Fitting a nanobody to an Acetobacteraceae acetyltransferase

We start with a nanobody of 125 residues for which prediction finds no dependable placement on its target, an acetyltransferase from Acetobacteraceae. Every structure and every gain or loss in binding described here comes from computation, and none from experiment.

The target sequence is: MTDAEILGAQAPKHAVIYRDGDAVGMLLPITTSVWEVHCGAASAMRGKAALAAFRRLLSEFWFDHPEVQELIGVMKSEHLCARYNAARLGFERVNTSPIAWPDGTVRETADYRMKRP

The starting nanobody is: EVQLVESGGGLVQPGGSLRLSCAASGFDISLNDLAWFRQAPGKEREGVSGIDPDDGSTYYADSVKGRFTISSDNAKNTVYLQMNSLRPEDTAVYYCARLVFRTPDLLDESGYSYWGKGTLVTVSS

Structure prediction before any mutation:
């Protein structure tokens, strides 16, 4: 599967992509020191294997980007596994914001934050 | 916190001009595509214009091409929409948003997040 197929969309130009097997991490700068992260894995990759792959991706990101102090995870989870992985990776839910969606509904979006270890 | 704040809306006569501003705080516009969208009462939100921070490339909906100009000022962390030759059908709430995922149409709202609260533009005689 391509990175775009695993993520469900194509990454913008400024995104940094990490891959470990069928797990993909897309990281986007918000500022020089605060970046946004989106993770996905092919459906065949399960539980502990996906978590281990995401840990390796994030470890490599932290090494490659010493200037980054914080990651923000924005959960558009279509699966319960996304919230499970965020907690296990060390993200904490810190905010909920109402956001208007294209169908005219207002939905809550959760911000998850992780500081540099 | 990441915020986009739109301003510059108001009441204007057909043929008039307005300049909208989208002030960003908590993120750098030099690192992020921003775009303008609009939503008229009872209609779906539609893309208006966007700008790529790398090369300054701009893109426009056909309905506004030639009349609207998007620009950016990195020092002020602000994106502008200059709207000329305004028509009654331009009446809408105008929003700016940050690109997260590319779609084949870069003015497809499904690729955008961190929406502002909007600024109202009314074009009426």
């Amino acid at each position: 599967m391509t990175d775009a197929e695993i993520l469900g969309a194509q990454a913008p130009k400024h995104a940094v992509i990490y891959r470990d097997g069928d797990a993909v991490g897309m990281l986007l700068p918000i500022t020089t020191s605060v970046w946004e992260v989106h993770c996905g894995a092919a459906s065949a990759m399960r539980g502990k294997a996906a978590l281990a792959a995401f840990r390796r991706l994030l470890s490599e990101f932290w090494f490659d980007h010493p200037e980054v102090q914080e990651l923000i995870g924005v959960m558009k989870s279509e699966h319960l596994c996304a919230r499970y992985n965020a907690a296990r990776l060390g993200f904490e839910r810190v905010n909920t914001s109402p956001i208007a969606w294209p169908d005219g509904t207002v939905r809550e979006t959760a911000d998850y934050r992780m500081k540099r270890p | 916190e990441v915020q986009l704040v739109e301003s510059g809306g108001g009441l204007v006569q057909p043929g008039g001009s307005l300049r909208l501003s989208c002030a960003a705080s908590g993120f750098d516009i030099s690192l992020n595509d921003l775009a303008w969208f609009r939503q008229a009462p009872g209609k779906e939100r539609e893309g208006v214009s966007g700008i790529d921070p790398d090369d300054g490339s701009t893109y426009y909906a056909d309905s506004v091409k030639g009349r609207f100009t998007i620009s950016s000022d990195n020092a002020k962390n602000t994106v502008y929409l200059q709207m000329n030759s305004l028509r009654p059908e331009d009446t809408a709430v105008y929003y700016c948003a940050r690109l997260v995922f590319r779609t084949p149409d870069l003015l497809d709202e499904s690729g955008y997040s961190y929406w502002g609260k909007g600024t109202l533009v009314t074009v009426s005689s």

Residues are numbered sequentially along each chain, without an antibody numbering scheme. Replacements are always in the nanobody, and each variant is built on and compared with the incumbent, the best design up to that point.

1. Gly111Pro/Tyr112Phe, in CDR3, is computed to be favorable. The nanobody now takes up a defined position, with Pro111 against the target's Ala9 and Phe112 among the target's His38, Val74 and Met75. Proline may stiffen the loop, and phenylalanine may suit this largely nonpolar patch because it has no hydroxyl to bury, but their contributions cannot be separated here. The variant becomes the incumbent.

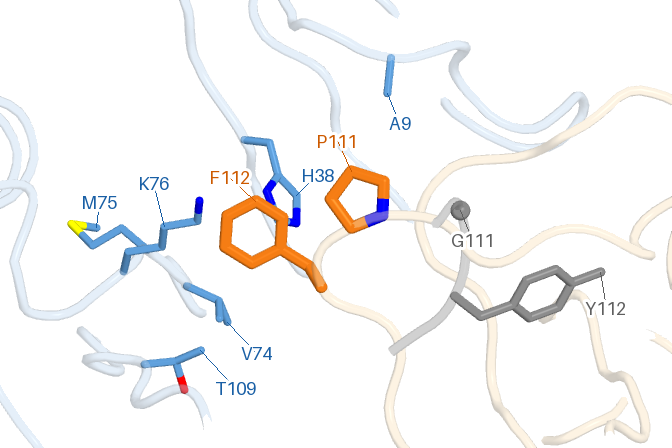
Gly111Pro/Tyr112Phe near the target's Ala9, His38, Val74 and Met75, with the old binder laid onto the new pose, old side chains gray, new ones orange and target residues blue. Only one of the repeated predictions is pictured each time, with dashes for its possible hydrogen bonds; a bond that most other predictions lack is treated as absent in the text.

2. With Pro53Ser, in CDR2, the modelled interface improves. Proline only grazes the target's His14, whereas serine hydrogen-bonds to it, and the nanobody's neighboring Asp54 comes to rest against the target's Lys13. A less constrained residue that can engage the histidine probably fits this polar loop better. We keep the serine.

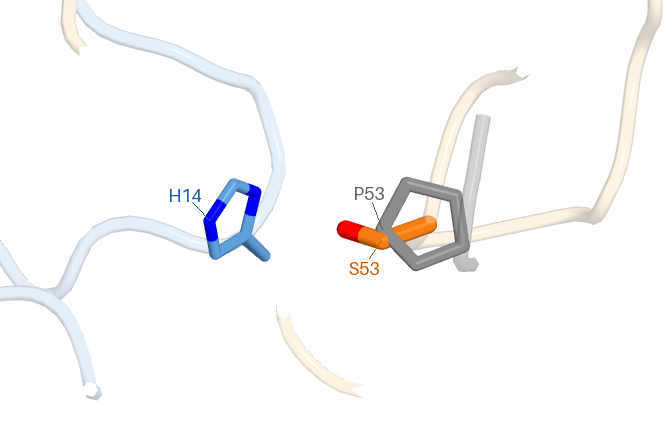
Pro53Ser beside the target's His14.

3. Leu99Ala/Ser113Thr, both in CDR3, is predicted to diminish binding sharply. Neither position holds a lasting contact with the target, before or after. Yet the nanobody's Asp54 and Arg102 both leave the target's Lys13, and its Phe112 leaves the target's Met75. The effect looks indirect, perhaps a change in how the loop is supported, and the incumbent stays.

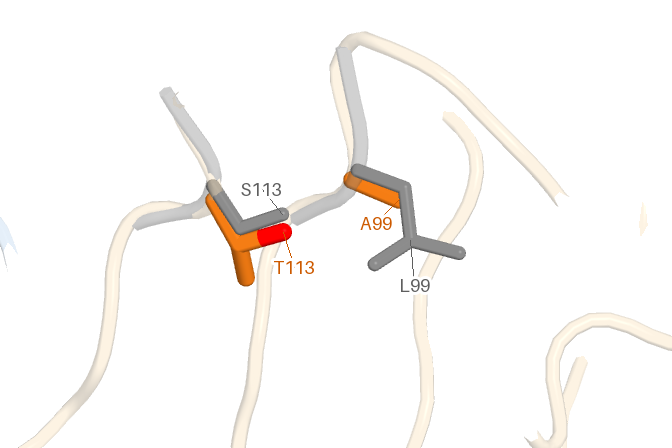
Leu99Ala/Ser113Thr, with no target residue close enough to be drawn.

4. Asp28Tyr/Ser53Asn, spanning CDR1 and CDR2, makes a much poorer predicted binder. Like aspartate, Tyr28 forms a backbone hydrogen bond with the target's Ile30 and lies against its Thr31. Asn53, however, loses hold of the target's His14. Farther off, the nanobody's Glu109 reaches the target's Pro102 while its Phe112 slips off the target's Met75. Losing His14 may contribute, but either replacement could be responsible, and both are dropped.

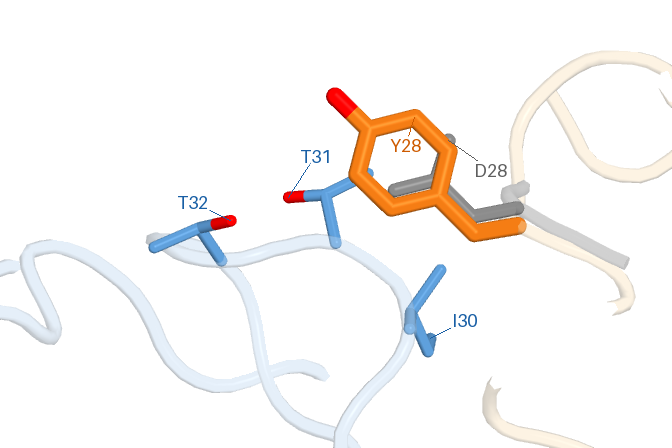
Asp28Tyr near the target's Ile30, Thr31 and Thr32.

5. Leu106Gly/Glu109Pro, in CDR3, is predicted to boost binding. Position 106 has no persistent target contact in either form. Pro109 meets the target's Pro102, which glutamate does not steadily reach, and the nanobody's Phe112 adds the target's Lys76. The gain comes even though the target's Lys13 loses a salt bridge with the nanobody's Asp52 and contact with its Arg102. The meeting of nonpolar proline rings is a plausible reason, although glycine may also help the loop turn. Both replacements are carried forward.

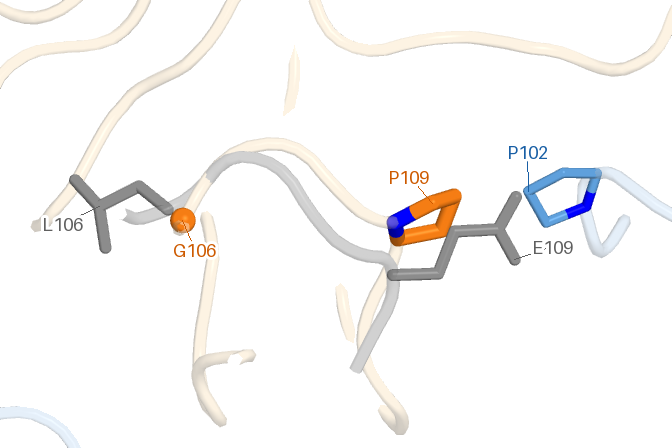
Leu106Gly/Glu109Pro with the target's Pro102.

6. Asp28Gln, in CDR1, leaves predicted binding about the same. The backbone bond to the target's Ile30 and the contact with its Thr31 persist, and glutamine adds a hydrogen bond to the backbone of its Thr32. Meanwhile the nanobody's Phe112 lets go of the target's Lys76. An extra hydrogen bond need not pay, perhaps because it only replaces one to water. Aspartate remains.

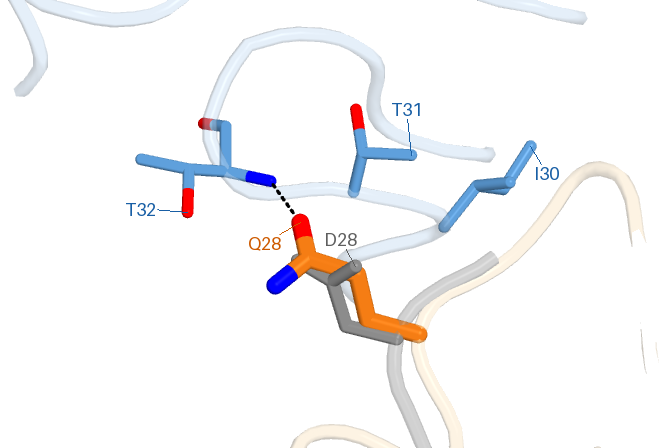
Asp28Gln alongside the target's Ile30, Thr31 and Thr32.

7. On Leu31Phe, also in CDR1, the modelled interface deteriorates badly. Phenylalanine retains leucine's contacts with the target's Pro29 and Thr31 and its backbone hydrogen bond to the target's His14. The neighbors suffer: the nanobody's Asp28, Asn32 and Val100 lose, respectively, the target's Thr31, Pro29 backbone and Leu28. A restored salt bridge from its Asp52 to the target's Lys13 and a contact from its Phe101 to the target's Gln10 do not compensate. The larger ring probably pushes the surrounding surfaces apart, and we stay with leucine.

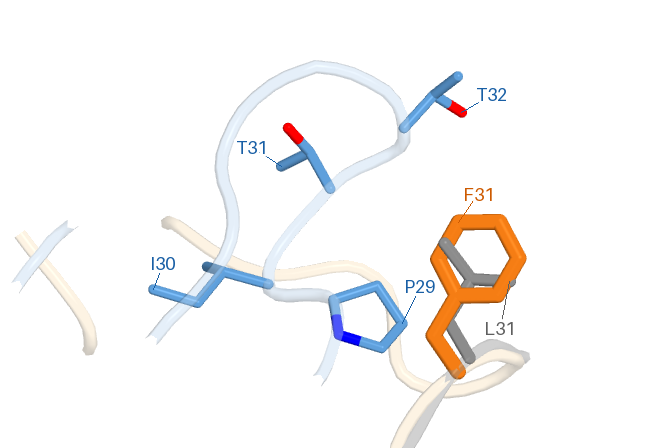
Leu31Phe next to the target's Pro29, Ile30, Thr31 and Thr32.

8. Ser113Thr, now alone, is computed to be favorable. Serine brushes the target's Ile99, and threonine brushes its Ala100 as well, while the nanobody's Phe112 loses the target's Lys76. Such light contacts hardly explain the gain, though a branched side chain may steady the backbone. Threonine joins the incumbent. This points to Leu99Ala as the likely liability in variant 3, with the caution that the background has since changed.

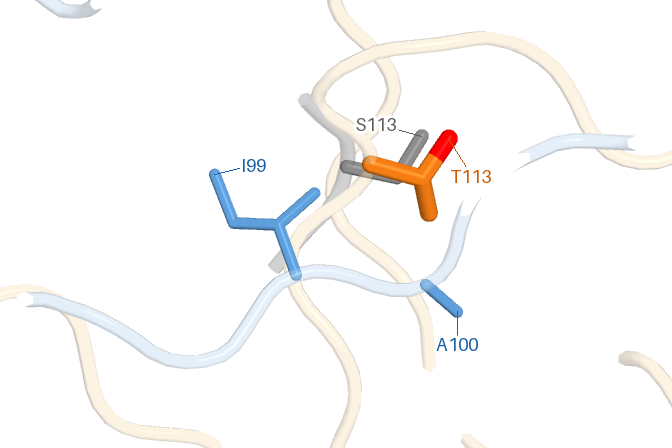
Ser113Thr near the target's Ile99 and Ala100.

9. Tyr114Arg, in CDR3, yields a better predicted binder. Tyrosine lies against the target's Ile99; arginine preserves that contact and adds a salt bridge to the target's Asp111. Its hydrocarbon stem can cover the isoleucine while its charged tip reaches the acid, which probably accounts for the improvement. This is the new incumbent.

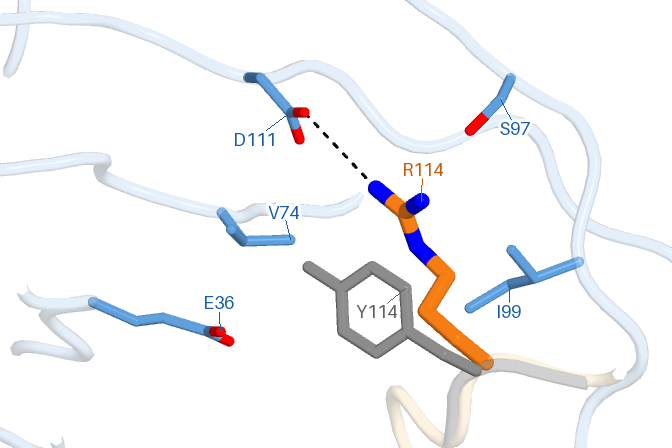
Tyr114Arg with the target's Ser97, Ile99 and Asp111.

10. Gly26Leu, in CDR1, is computed to be roughly neutral. Both residues merely skim the target's Ile30 and Thr31, so the added side chain appears to find little to bury itself against. A new hydrogen bond from the nanobody's Arg114 to the target's Ser97 brings no clear net benefit, and glycine is retained.

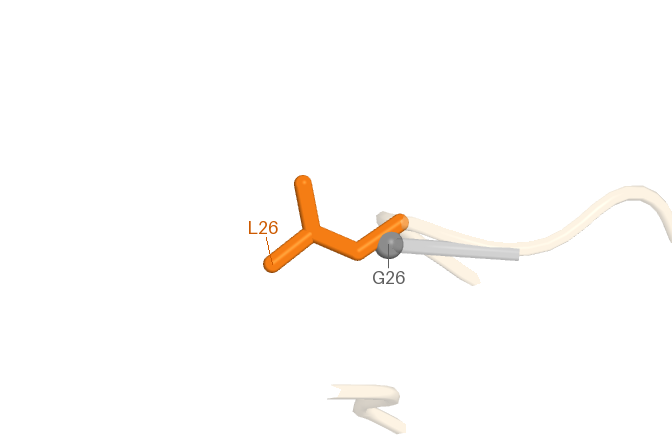
Gly26Leu, with no target residue near enough to be shown.

11. Arg102Met/Pro111Gly, in CDR3, is computed to be strongly unfavorable. Methionine maintains the backbone bond with the target's Gln10 and the contact with its Pro12, and also leans on Gln10. Glycine gives up proline's place against the target's Ala9, Trp101 and Pro102. The nanobody's Ser110 takes over from Pro109 at the target's Pro102, and its Ser53 and Phe101 lose the target's His14 and Gln10, respectively. Removing the proline is the more visible cause, but it is not isolated. Neither replacement is kept.

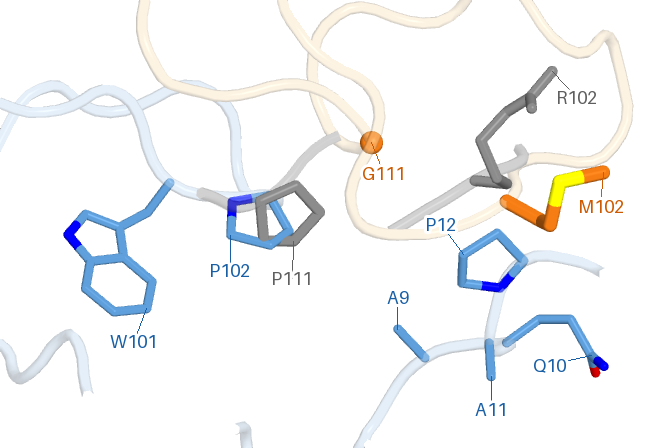
Arg102Met/Pro111Gly near the target's Ala9, Gln10, Pro12, Trp101 and Pro102.

12. Pro111Trp is predicted to diminish binding. Tryptophan leaves proline's site for the target's Lys76, Arg107 and Thr109. The surroundings rearrange: the nanobody's Arg45 and Pro109 meet the target's Trp101, and its Tyr95 replaces Pro109 at the target's Pro102. Its Phe112 loses the target's Trp101, and its Arg114 loses the salt bridge. The original site seems to suit a compact ring and to lack room for an indole, so proline stays.

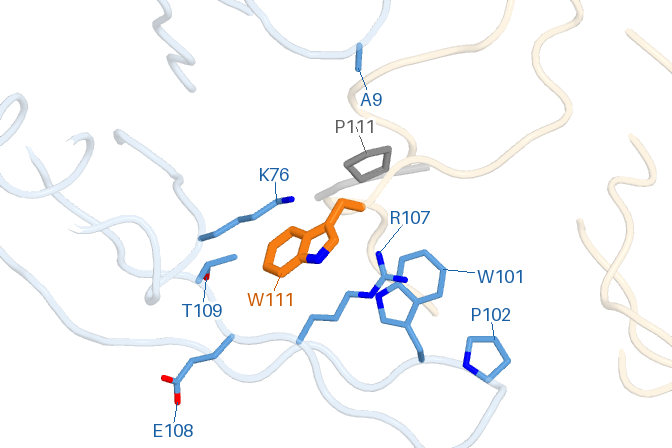
Pro111Trp among the target's Ala9, Lys76, Trp101, Pro102, Arg107 and Thr109.

13. The modelled interface deteriorates with Gly26His/Thr113Ile, in CDR1 and CDR3. Histidine, like glycine, is only lightly in touch with the target's Ile30 and Thr31. Isoleucine still grazes the target's Ile99 but no longer its Ala100. The nanobody's Asp33 actually gains the target's His14, and its Arg102 gains the target's Gln10 and Ala11. The contacts leave the decline unexplained, and the incumbent is unchanged.

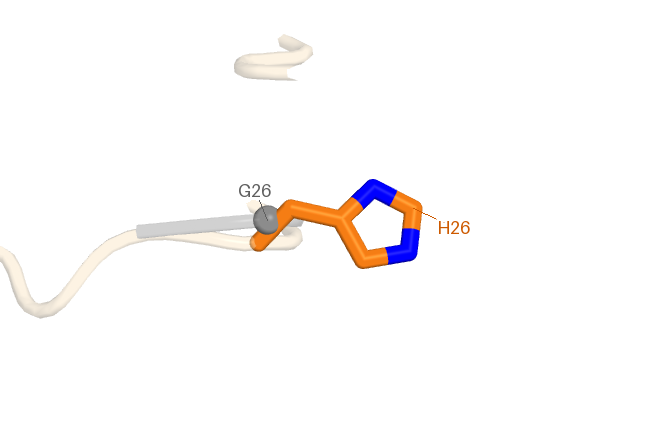
Gly26His, with no target residue within drawing range.

14. Arg98Glu, in CDR3, gives a far poorer predicted binder. Arginine forms a salt bridge with the target's Glu36; with glutamate there, the nanobody can no longer be placed reliably at all. The reversal would set acid against acid, which suggests that this charge pair anchors the complex. We keep arginine.

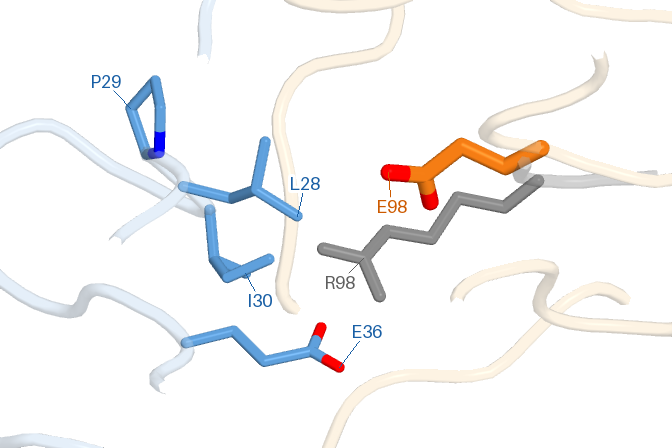
Arg98Glu with the target's Leu28, Pro29, Ile30 and Glu36.

15. Phe101Leu/Pro111Ser, in CDR3, is predicted to diminish binding greatly. Phenylalanine spans the target's Leu7, Ala9, Gln10, Met26 and His38, whereas leucine reaches only Ala9 and Met26. Serine holds none of proline's contacts, and the nanobody's Phe112 comes away from the target's Val74, Met75 and Trp101. Much of the nonpolar center seems to loosen, though the blame cannot be divided between the replacements. The variant is set aside.

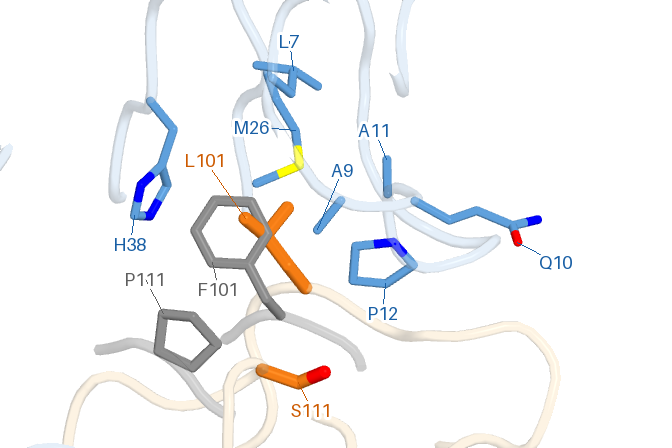
Phe101Leu/Pro111Ser near the target's Leu7, Ala9, Gln10, Met26 and His38.

16. Phe27Tyr/Pro111Arg, in CDR1 and CDR3, is computed to be highly unfavorable. Tyrosine rests on the target's Ile30 as phenylalanine does. Arginine still touches the target's Trp101 and hydrogen-bonds to the backbone of its Leu7, but abandons its Ala9 and Pro102. In CDR1, Asp28 loses the target's Thr31 and Asn32 its bond to the target's Pro29. Both regions are disturbed, so either replacement may contribute, and neither is adopted.

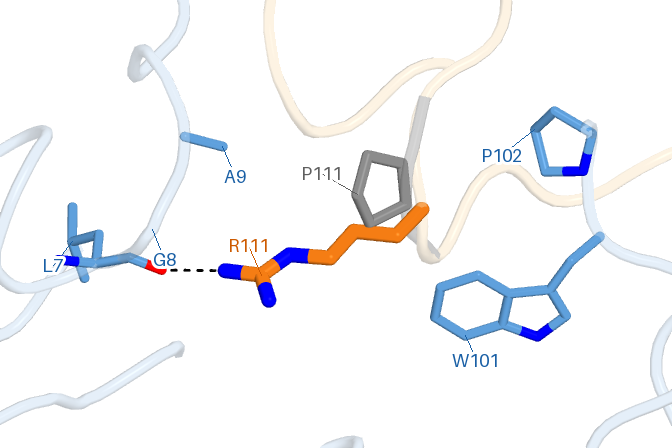
Pro111Arg near the target's Leu7, Ala9, Trp101 and Pro102.

17. Ser53Gln, in CDR2, produces a comparable predicted binder. Glutamine lies against the target's His14 in place of serine's hydrogen bond. That particular bond therefore seems dispensable, provided the histidine is engaged in some way. Serine stays in the incumbent.

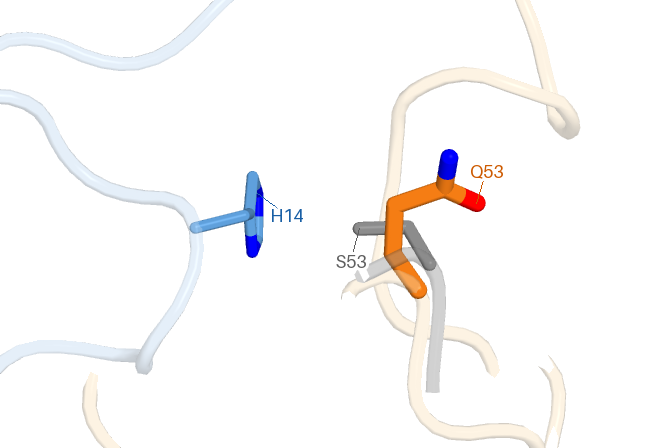
Ser53Gln beside the target's His14.

The best design overall is variant 9, which carries Pro53Ser/Leu106Gly/Glu109Pro/Gly111Pro/Tyr112Phe/Ser113Thr/Tyr114Arg. It is a far better predicted binder than the start, and its modelled interface is well defined.

Its sequence is: EVQLVESGGGLVQPGGSLRLSCAASGFDISLNDLAWFRQAPGKEREGVSGIDSDDGSTYYADSVKGRFTISSDNAKNTVYLQMNSLRPEDTAVYYCARLVFRTPDGLDPSPFTRWGKGTLVTVSS

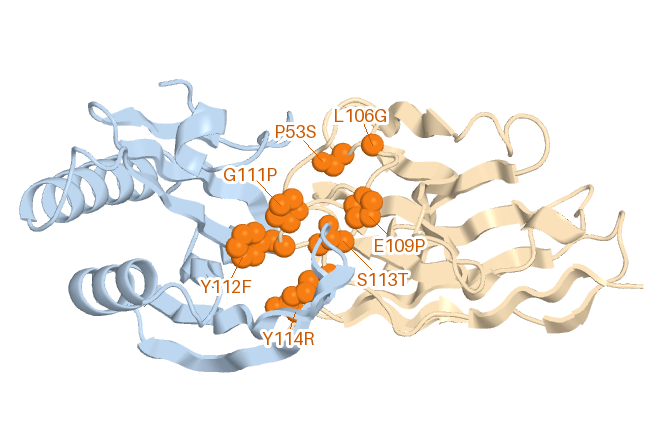
The whole final complex, with the target pale blue, the nanobody pale orange and the side chains that differ from the start as orange spheres.

So what does this target want? The predictions favor a nonpolar CDR3 center flanked by positive charges. The nanobody's Phe101 spreads an aromatic ring across the target's Leu7, Ala9 and Met26, its Val100 covers the target's Leu28, and its Phe112 sits among the target's His38, Val74, Met75 and Trp101. Compact prolines at 109 and 111 meet the target's Pro102, with Pro111 also reaching its Ala9 and Trp101. Arginines at 98 and 114 pair with the target's Glu36 and Asp111. The nanobody's Arg102 and framework Trp115 add hydrogen bonds to the target's backbone at Gln10 and Ala100.

Around that center, the predictions favor a close-fitting CDR1, with Phe27, Asp28, Leu31 and Asn32 following the target from Pro29 to Thr31. Nanobody position 53 takes serine or glutamine against the target's His14, and threonine is preferred to serine at 113. They argue against an acid at nanobody position 98, a bulky ring at 31, giving up the proline at 111 and, less certainly, trimming its Leu99. Extra contacts at the rim offer little predicted benefit, and none of those tried makes up for disturbing the center.